A loop glycine, with no side chain to shield its backbone, stands out in the binding site on the HicB-like antitoxin domain-containing protein from Frankia. The site also includes a helix bearing both aliphatic and acidic side chains, and a set of strands. The structures below are computer models, and every change in binding is a prediction, not a measurement.

Target sequence: MSAAWKQTTMTIRSADQVYTIRIETAEIDGGYIAEVLELPGCVSQGDSLDETVDNIIDAMILVLEVQSGQHLSVGRHEQPDADRLPTELTVPVRVAA

Starting minibinder, 81 residues: MIKYGNLELTVEEIKLLFERPEEGAELLRKKDPDATVQVKNGAVIIEKPRYPPIFFRKKKNGKKVFVGPKEFFKEVIKELR

In silico complex, binder last:
Amino acid sequence: MSAAWKQTTMTIRSADQVYTIRIETAEIDGGYIAEVLELPGCVSQGDSLDETVDNIIDAMILVLEVQSGQHLSVGRHEQPDADRLPTELTVPVRVAA
Amino acid sequence: MIKYGNLELTVEEIKLLFERPEEGAELLRKKDPDATVQVKNGAVIIEKPRYPPIFFRKKKNGKKVFVGPKEFFKEVIKELR
């Protein structure tokens, strides 16, 4: 049973949009589950915090692509540590092509 | 068997949604006539009355992306292990 870290939030900033990511530990198998509070159902999972953040960004991009009908690209951003979250992460997102 | 409202999905049907979204969408339309099912940008989008939408997509690198309520997401992951 893993309960060393239960839940926290971080902010992802992309241009004029701000997203609140809630991350909590998975129940039995360890790892993390993330959700985007402003995008209901936008959820991801990872074995480490950095993987989980990468995966939630992927999920966000899918949701935004579906809503807009466009292909989106993610620019360079800070890579989180495997066991620590930044308070805020700036993630450039642009329409591809 | 994974349930979302009255929609019941087997592991094989979920794999179909990721691998062949147009075929999976047609299957879902037949199983649940009350759902609106679309394919956009390779993602299968399922909208049901009074339920949050759910999305399935397989990226070109083989990674599977799912959007849906947290409890439904956990069931999908458990069945795909």
């Amino acid at each position: 049973m893993s309960a060393a870290w239960k839940q926290t939030t971080m902010t992802i900033r992309s241009a004029d949009q701000v997203y609140t990511i809630r991350i909590e530990t998975a129940e039995i198998d360890g790892g993390y589950i993330a959700e985007v509070l402003e995008l209901p159902g936008c959820v991801s999972q990872g074995d480490s915090l950095d993987e989980t953040v990468d995966n939630i960004i992927d999920a966000m991009i899918l949701v935004l692509e579906v809503q807009s009908g466009q292909h989106l690209s993610v620019g360079r951003h800070e890579q989180p540590d495997a066991d620590r979250l930044p308070t805020e992460l700036t993630v450039p997102v642009r329409v591809a092509a | 068997m994974i349930k979302y409202g009255n929609l019941e999905l087997t592991v094989e049907e979920i794999k179909l949604l990721f691998e062949r979204p147009e075929e999976g969408a047609e299957l879902l339309r037949k199983k649940d006539p009350d759902a609106t099912v679309q394919v956009k940008n390779g993602a299968v989008i399922i909208e049901k009355p009074r339920y949050p939408p759910i999305f399935f997509r397989k990226k070109k690198n083989g990674k599977k992306v799912f959007v849906g309520p947290k409890e439904f997401f956990k069931e999908v992951i458990k069945e795909l292990r």

That glycine, target Gly41, forms a backbone hydrogen bond with binder Gly68. On the target helix, Val63 and Val66 meet binder Phe55, while Asp58 and Glu65 pair with binder Lys59 and Arg57. On the target strands, Val43, Ser44 and Gln45 meet binder Phe73, and Glu24 and Glu35 pair with binder Lys70. Each candidate is made from the running best, initially this design, and compared with it. All mutations are in the binder.

## Candidate 1

Mutating Phe55 to Val, Arg57 to Thr, Gly68 to Ile and Lys74 to Ser leaves the modelled interface about level, so the starting design stays. Val55 only grazes the target helix, Thr57 gives up the salt bridge to target Glu65, and Ser74 no longer reaches target Ile33. Ile68 keeps the bond to target Gly41, which uses only backbone atoms. The binder shifts, bringing its Pro52 against target Trp5 and its Val67 against target Cys42, which may offset the losses.

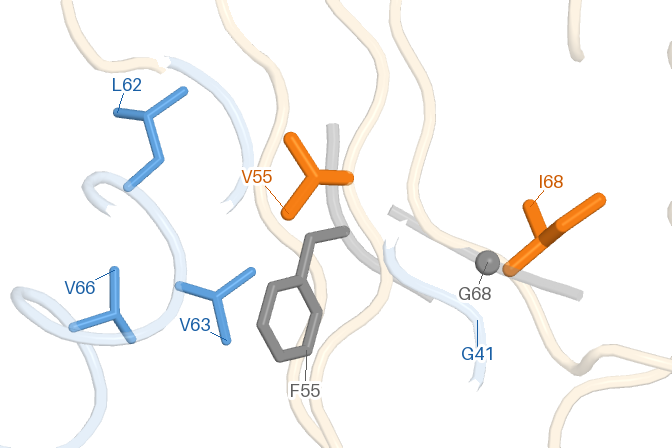
Phe55 to Val and Gly68 to Ile are shown with target Gly41, Leu62, Val63 and Val66, with old side chains gray, new ones orange and target residues blue. Only one of the repeated predictions is pictured each time, with dashes for its possible hydrogen bonds; the text follows the consensus of the predictions, so the two can differ.

## Candidate 2

With Gly68 to Lys and Lys74 to Ala, the modelled interface deteriorates, and neither is kept. The original residues engage target Gly41 and Ile33, respectively, but the variant cannot be placed reliably, so its contacts are unknown. Both positions change in candidate 1 without net harm, which suggests that the particular replacements or their context matter.

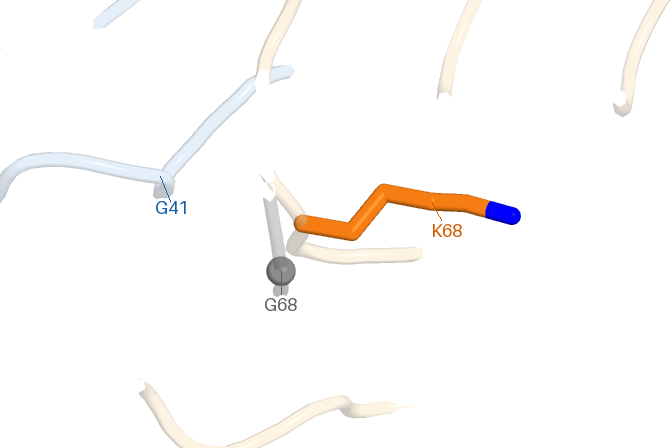
Gly68 to Lys is shown beside target Gly41.

## Candidate 3

Phe55 to Tyr improves the modelled interface and gives a new running best. This strand residue still lies against target Val63 and Val66 and now also covers Leu62, while binder Phe73 gains contact with target Ile33. Tyrosine retains a flat ring suited to aliphatic side chains, and its fuller coverage of the helix probably explains the gain.

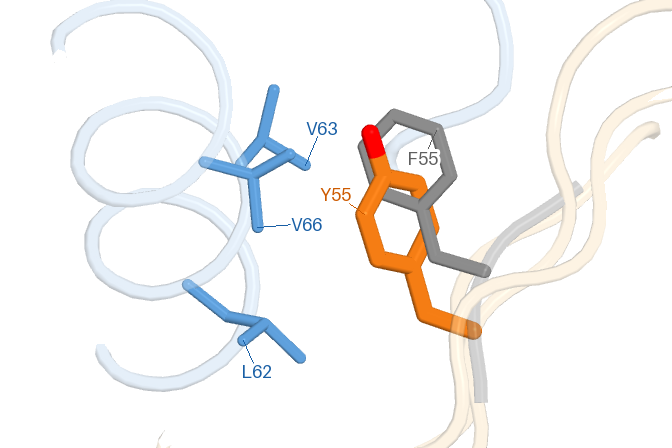
Phe55 to Tyr is shown with target Leu62, Val63 and Val66.

## Candidate 4

Arg57 to Tyr, Val67 to Tyr, Gly68 to Tyr and Phe73 to Thr together make the modelled interface deteriorate, and are dropped. No dependable binding arrangement emerges. In the running best, binder Val67 nestles among target Cys42, Ala59 and Val63, and binder Phe73 spans the target strands. Crowding at the first site and lost coverage at the second are plausible causes, but no mutation is isolated.

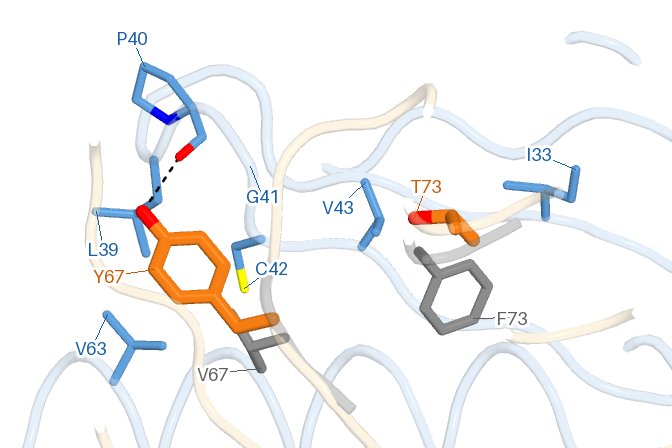
Val67 to Tyr and Phe73 to Thr are shown with target residues including Ile33, Cys42, Val43 and Val63.

## Candidate 5

After Lys70 to Arg, the modelled interface is essentially unchanged, and candidate 3 remains the running best. Either side chain reaches from the binder's third helix to form salt bridges with target Glu24 and Glu35. Arginine also approaches the like charge of target Arg22, with no evident net cost.

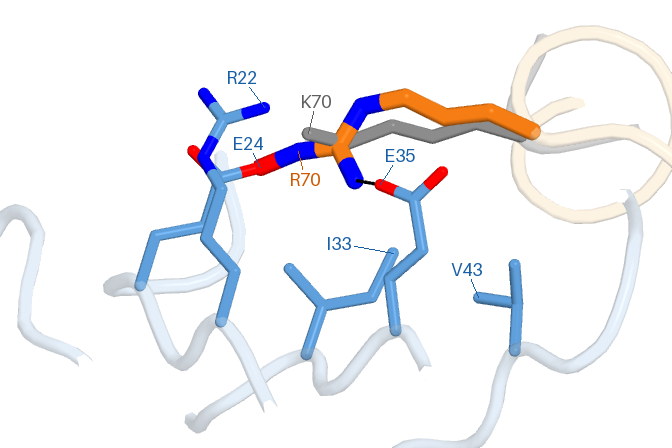
Lys70 to Arg is shown near target Arg22, Glu24 and Glu35.

## Candidate 6

This candidate combines Val67 to Met, Gly68 to Gln, Lys70 to Thr and Ile77 to Leu, and the modelled interface deteriorates sharply. The set is discarded. The binder's placement is uncertain, so any cause is conjecture. Threonine lacks the charge that paired with target Glu24 and Glu35, methionine may be too long for the space by target Ala59, and the former contacts with target Gly41 and Gln45 may also suffer.

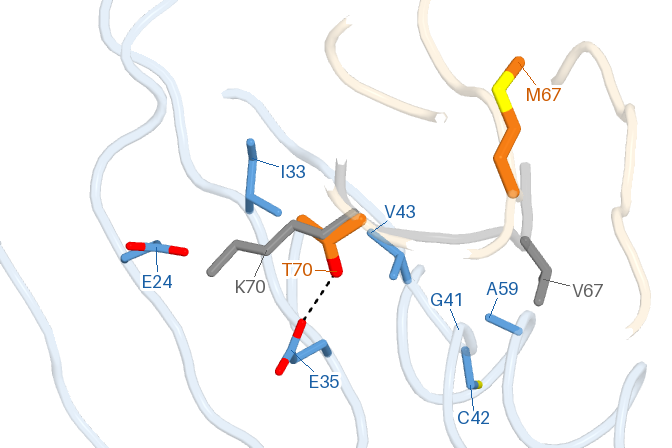
Val67 to Met and Lys70 to Thr are shown with target residues including Glu24, Glu35, Cys42 and Ala59.

## Candidate 7

With Val67 to Thr, the modelled interface improves, and the mutation is carried forward. Valine on this strand makes only nonpolar contact with target Cys42, Ala59 and Val63. Threonine stays against Ala59 and hydrogen-bonds to the backbone of target Gly41 and Val43. It has nearly valine's shape with a hydroxyl replacing a methyl, so it likely satisfies polar backbone groups without needing more room. That appears to outweigh small losses elsewhere, such as binder Phe73 leaving target Ile33.

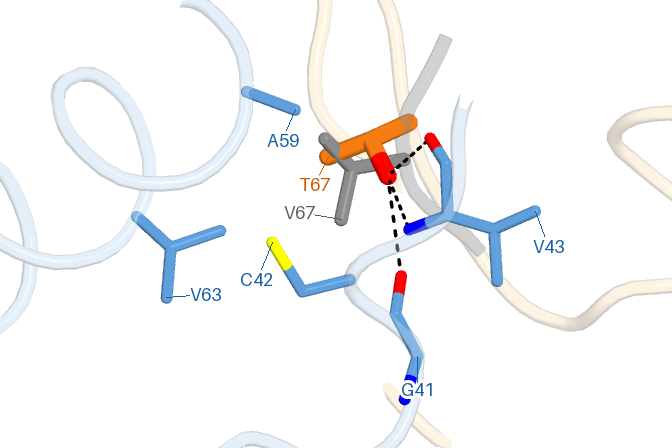
Val67 to Thr is shown among target Gly41, Cys42, Val43, Ala59 and Val63.

## Candidate 8

Pro69 to Val causes the modelled interface to deteriorate and is not retained. The loop proline only brushes target Gly41, and valine makes no lasting contact. Nearby, binder Thr67 gains contact with target Cys42 but loses its hydrogen bond to Val43. Proline's rigidity may therefore help position its neighbours.

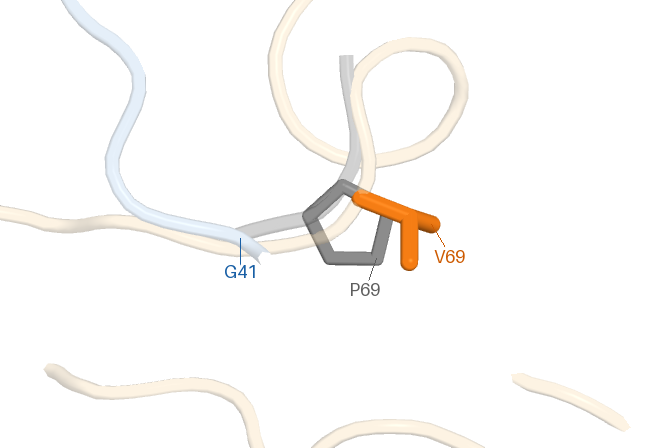
Pro69 to Val is shown beside target Gly41.

## Candidate 9

Under Ala43 to Met, Lys63 to Met, Val65 to Leu and Phe73 to Leu, the modelled interface deteriorates greatly, leaving candidate 7 in place. The variant has no trustworthy bound model. Methionine cannot reproduce binder Lys63's hydrogen bond to target Asn55 and salt bridge to Asp58. The other mutations add bulk near target Leu62 and remove the ring over the target strands, and any of them could contribute.

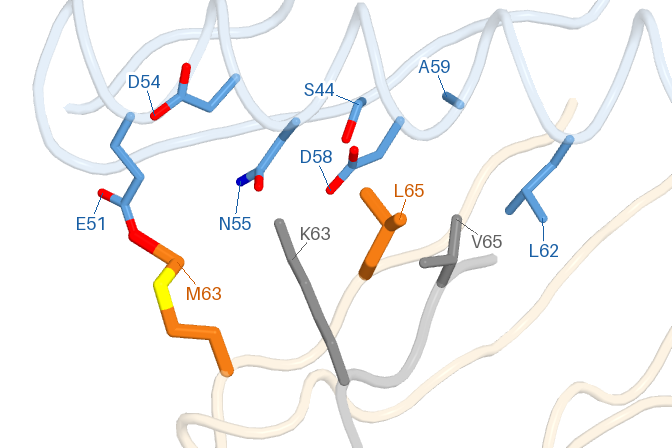
Val65 to Leu and Lys63 to Met are shown with target residues including Asn55, Asp58 and Leu62.

## Candidate 10

Phe66 to Leu is tried alone, and the modelled interface deteriorates, so phenylalanine stays. Both side chains at this strand position make only glancing contact with target Val43. The contacts do not explain the result.

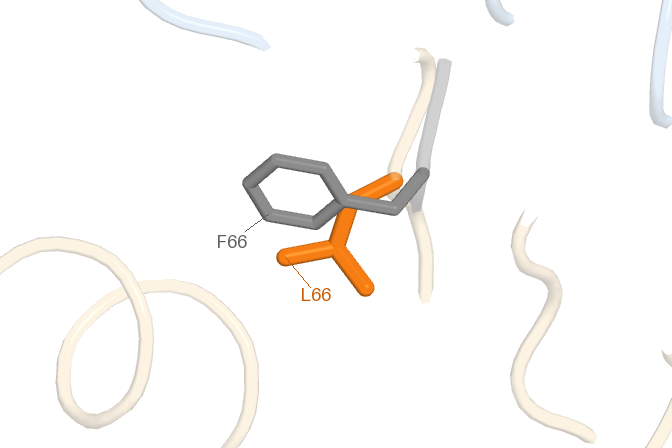
Phe66 to Leu is shown with no target residue close enough to draw.

## Candidate 11

Pairing Arg57 to Lys with Lys74 to Asn improves the modelled interface, and both enter the running best. Like arginine, Lys57 rests on target Leu62 and pairs with Glu65, while Asn74 in the third helix keeps only a faint contact with target Ile33. No new interaction accounts for the gain, and neither mutation can be credited separately.

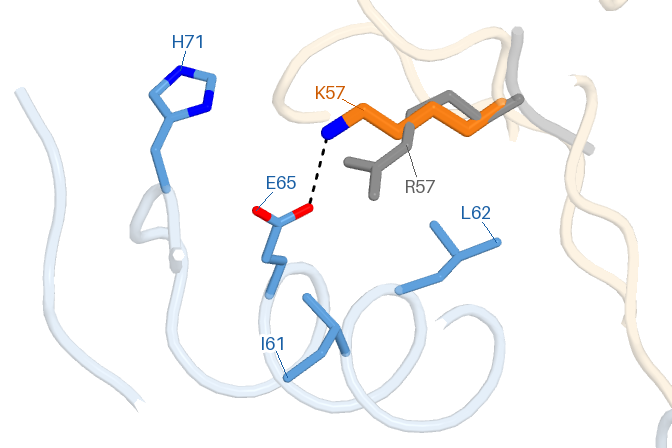
Arg57 to Lys is shown with target Ile61, Leu62, Glu65 and His71.

## Candidate 12

Lys70 to Arg, now in the updated background, leaves the modelled interface much as it was and is not adopted. The salt bridges to target Glu24 and Glu35 persist, suggesting that these acids accept either positive side chain.

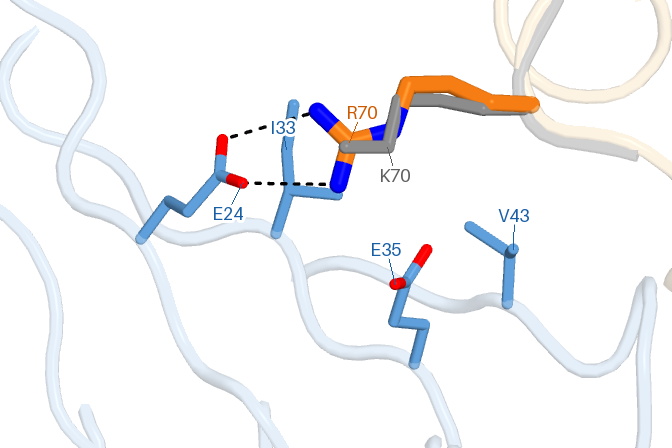
Lys70 to Arg is shown with target Glu24, Ile33, Glu35 and Val43.

## Candidate 13

On mutating Thr67 to Leu, the modelled interface deteriorates severely, and threonine is kept. The variant finds no reliable position on the target. Leucine lacks a hydroxyl for the backbone of target Gly41 and Val43. Since the equally nonpolar valine does support a bound model, leucine's extra bulk or different branching probably matters too.

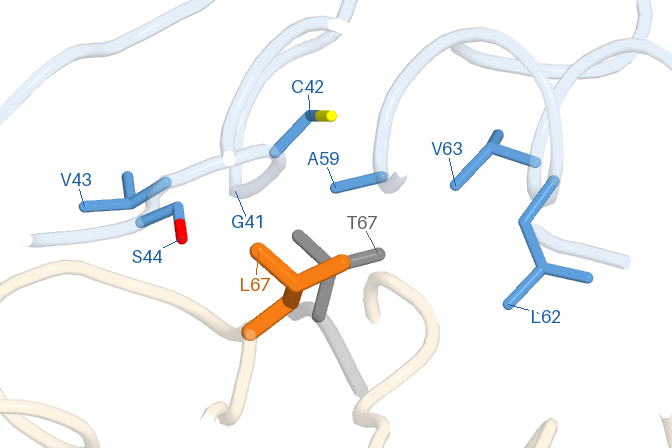
Thr67 to Leu is shown among target residues including Gly41, Val43 and Ala59.

## Candidate 14

Tyr55 to Ser makes the modelled interface deteriorate steeply and is set aside. Where tyrosine covers target Leu62, Val63 and Val66, serine scarcely reaches Leu62. The binder moves, and its Lys63 leaves target Asn55 and Asp58 for Asp47 and Glu51. A hydroxyl without the ring seems unable to anchor it on the helix.

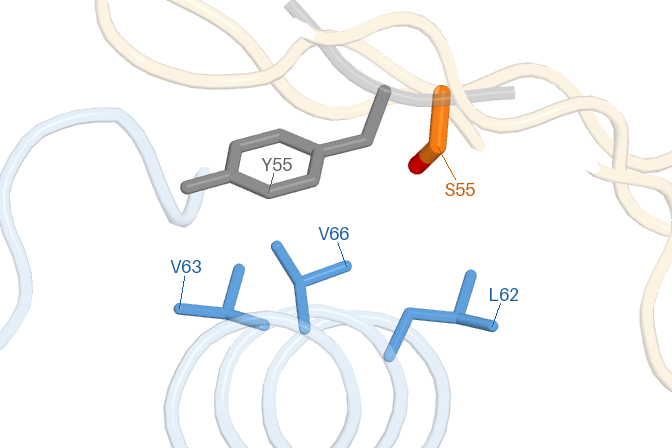
Tyr55 to Ser is shown with target Leu62, Val63 and Val66.

## Candidate 15

With Gly24 to Ala, Ile45 to Val, Pro52 to Gln and Lys70 to Arg, the modelled interface improves, and all four are carried forward. Loop residue Gln52 lies against target Pro40 and Gly41, where proline had no persistent contact. Val45 still meets target Val66, Arg70 keeps the salt bridges, and Ala24 stays off the interface, although alanine may steady its helix. Binder Thr67 loses its bond to target Gly41. Gln52 is a plausible source of the gain, since Arg70 alone was neutral, but it is not tested separately.

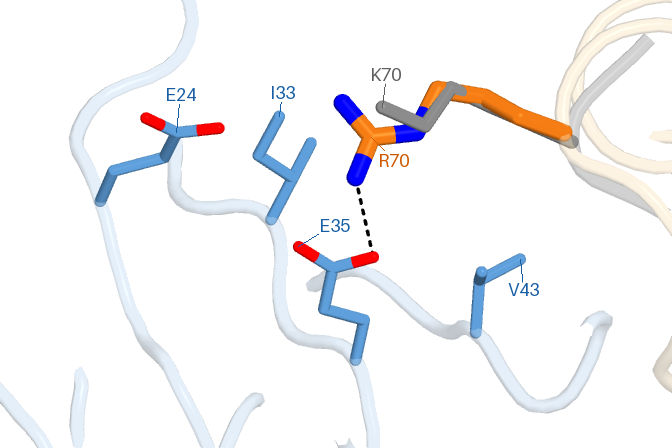
Lys70 to Arg is shown near target Glu24, Ile33, Glu35 and Val43.

## Candidate 16

Gln52 to Phe and Tyr55 to Pro are introduced together, and the modelled interface deteriorates drastically, so neither is kept. The complex is too uncertain to assign contacts. Proline removes the ring from the target helix and may disrupt the binder's strand, while phenylalanine's effect beside target Pro40 and Gly41 cannot be separated out.

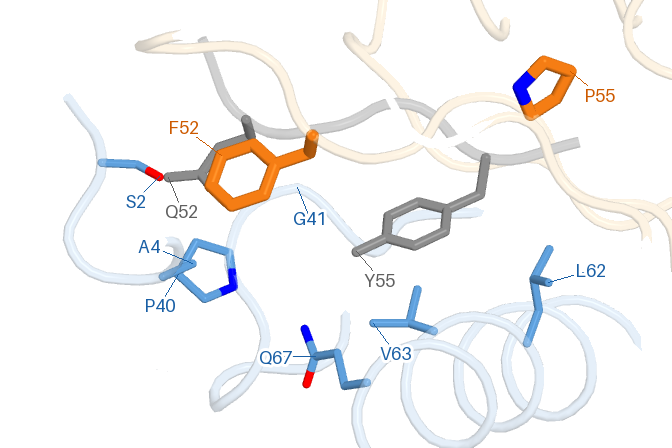
Gln52 to Phe and Tyr55 to Pro are laid onto the earlier design's pose, with target residues including Pro40, Gly41, Leu62 and Val63.

## Candidate 17

Following Lys59 to Ser, the modelled interface deteriorates strongly, and the running best stands. Lysine on this strand forms a salt bridge with target Asp58, whereas the short, neutral serine has no stable partner. A bridge gained between binder Lys57 and target Glu65 apparently cannot compensate.

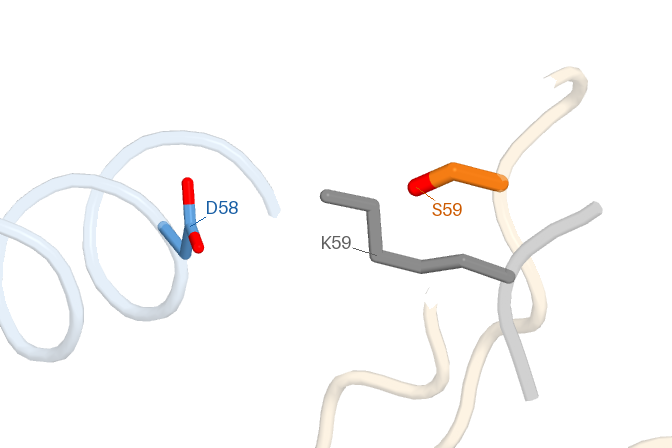
Lys59 to Ser is shown beside target Asp58.

## The resulting design

Candidate 15 is the best overall, with a confidently modelled interface that is much improved over the start. It carries Gly24 to Ala, Ile45 to Val, Pro52 to Gln, Phe55 to Tyr, Arg57 to Lys, Val67 to Thr, Lys70 to Arg and Lys74 to Asn.

Final sequence: MIKYGNLELTVEEIKLLFERPEEAAELLRKKDPDATVQVKNGAVVIEKPRYQPIYFKKKKNGKKVFTGPREFFNEVIKELR

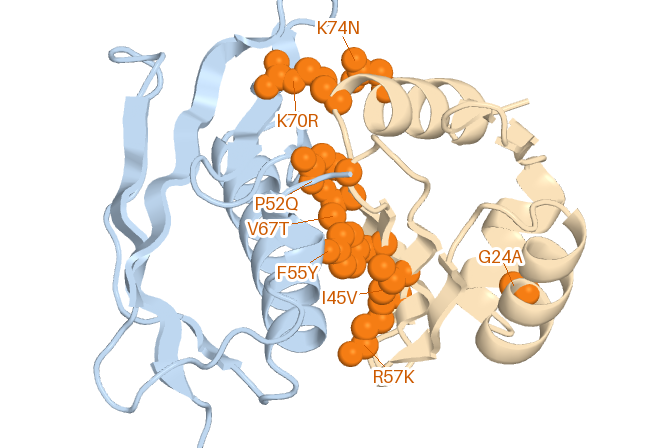
The whole final complex is shown with the target pale blue, the binder pale orange and side chains that differ from the start as orange spheres.

## What the predictions favor

Along the target helix, the predictions favor an aromatic ring at binder position 55, preferably tyrosine, over target Leu62, Val63 and Val66, supported by binder Val45 and Val65. They also favor positive charge facing target Asp58, supplied by binder Lys59 and Lys63.

At the target's glycine loop, they favor a compact hydrogen-bonding threonine at binder position 67, a backbone bond from position 68, and retention of binder Phe66 and Pro69. Binder Gln52 may add useful contact. Over the target strands, lysine or arginine at binder position 70 suits target Glu24 and Glu35. Binder Phe73 and Ile77 cover the adjoining surface, though neither is tested alone.

The changes to avoid, by these predictions, are enlarging binder position 67, removing the ring at 55, removing the charge at 59, and assuming that a residue with little target contact is free to change.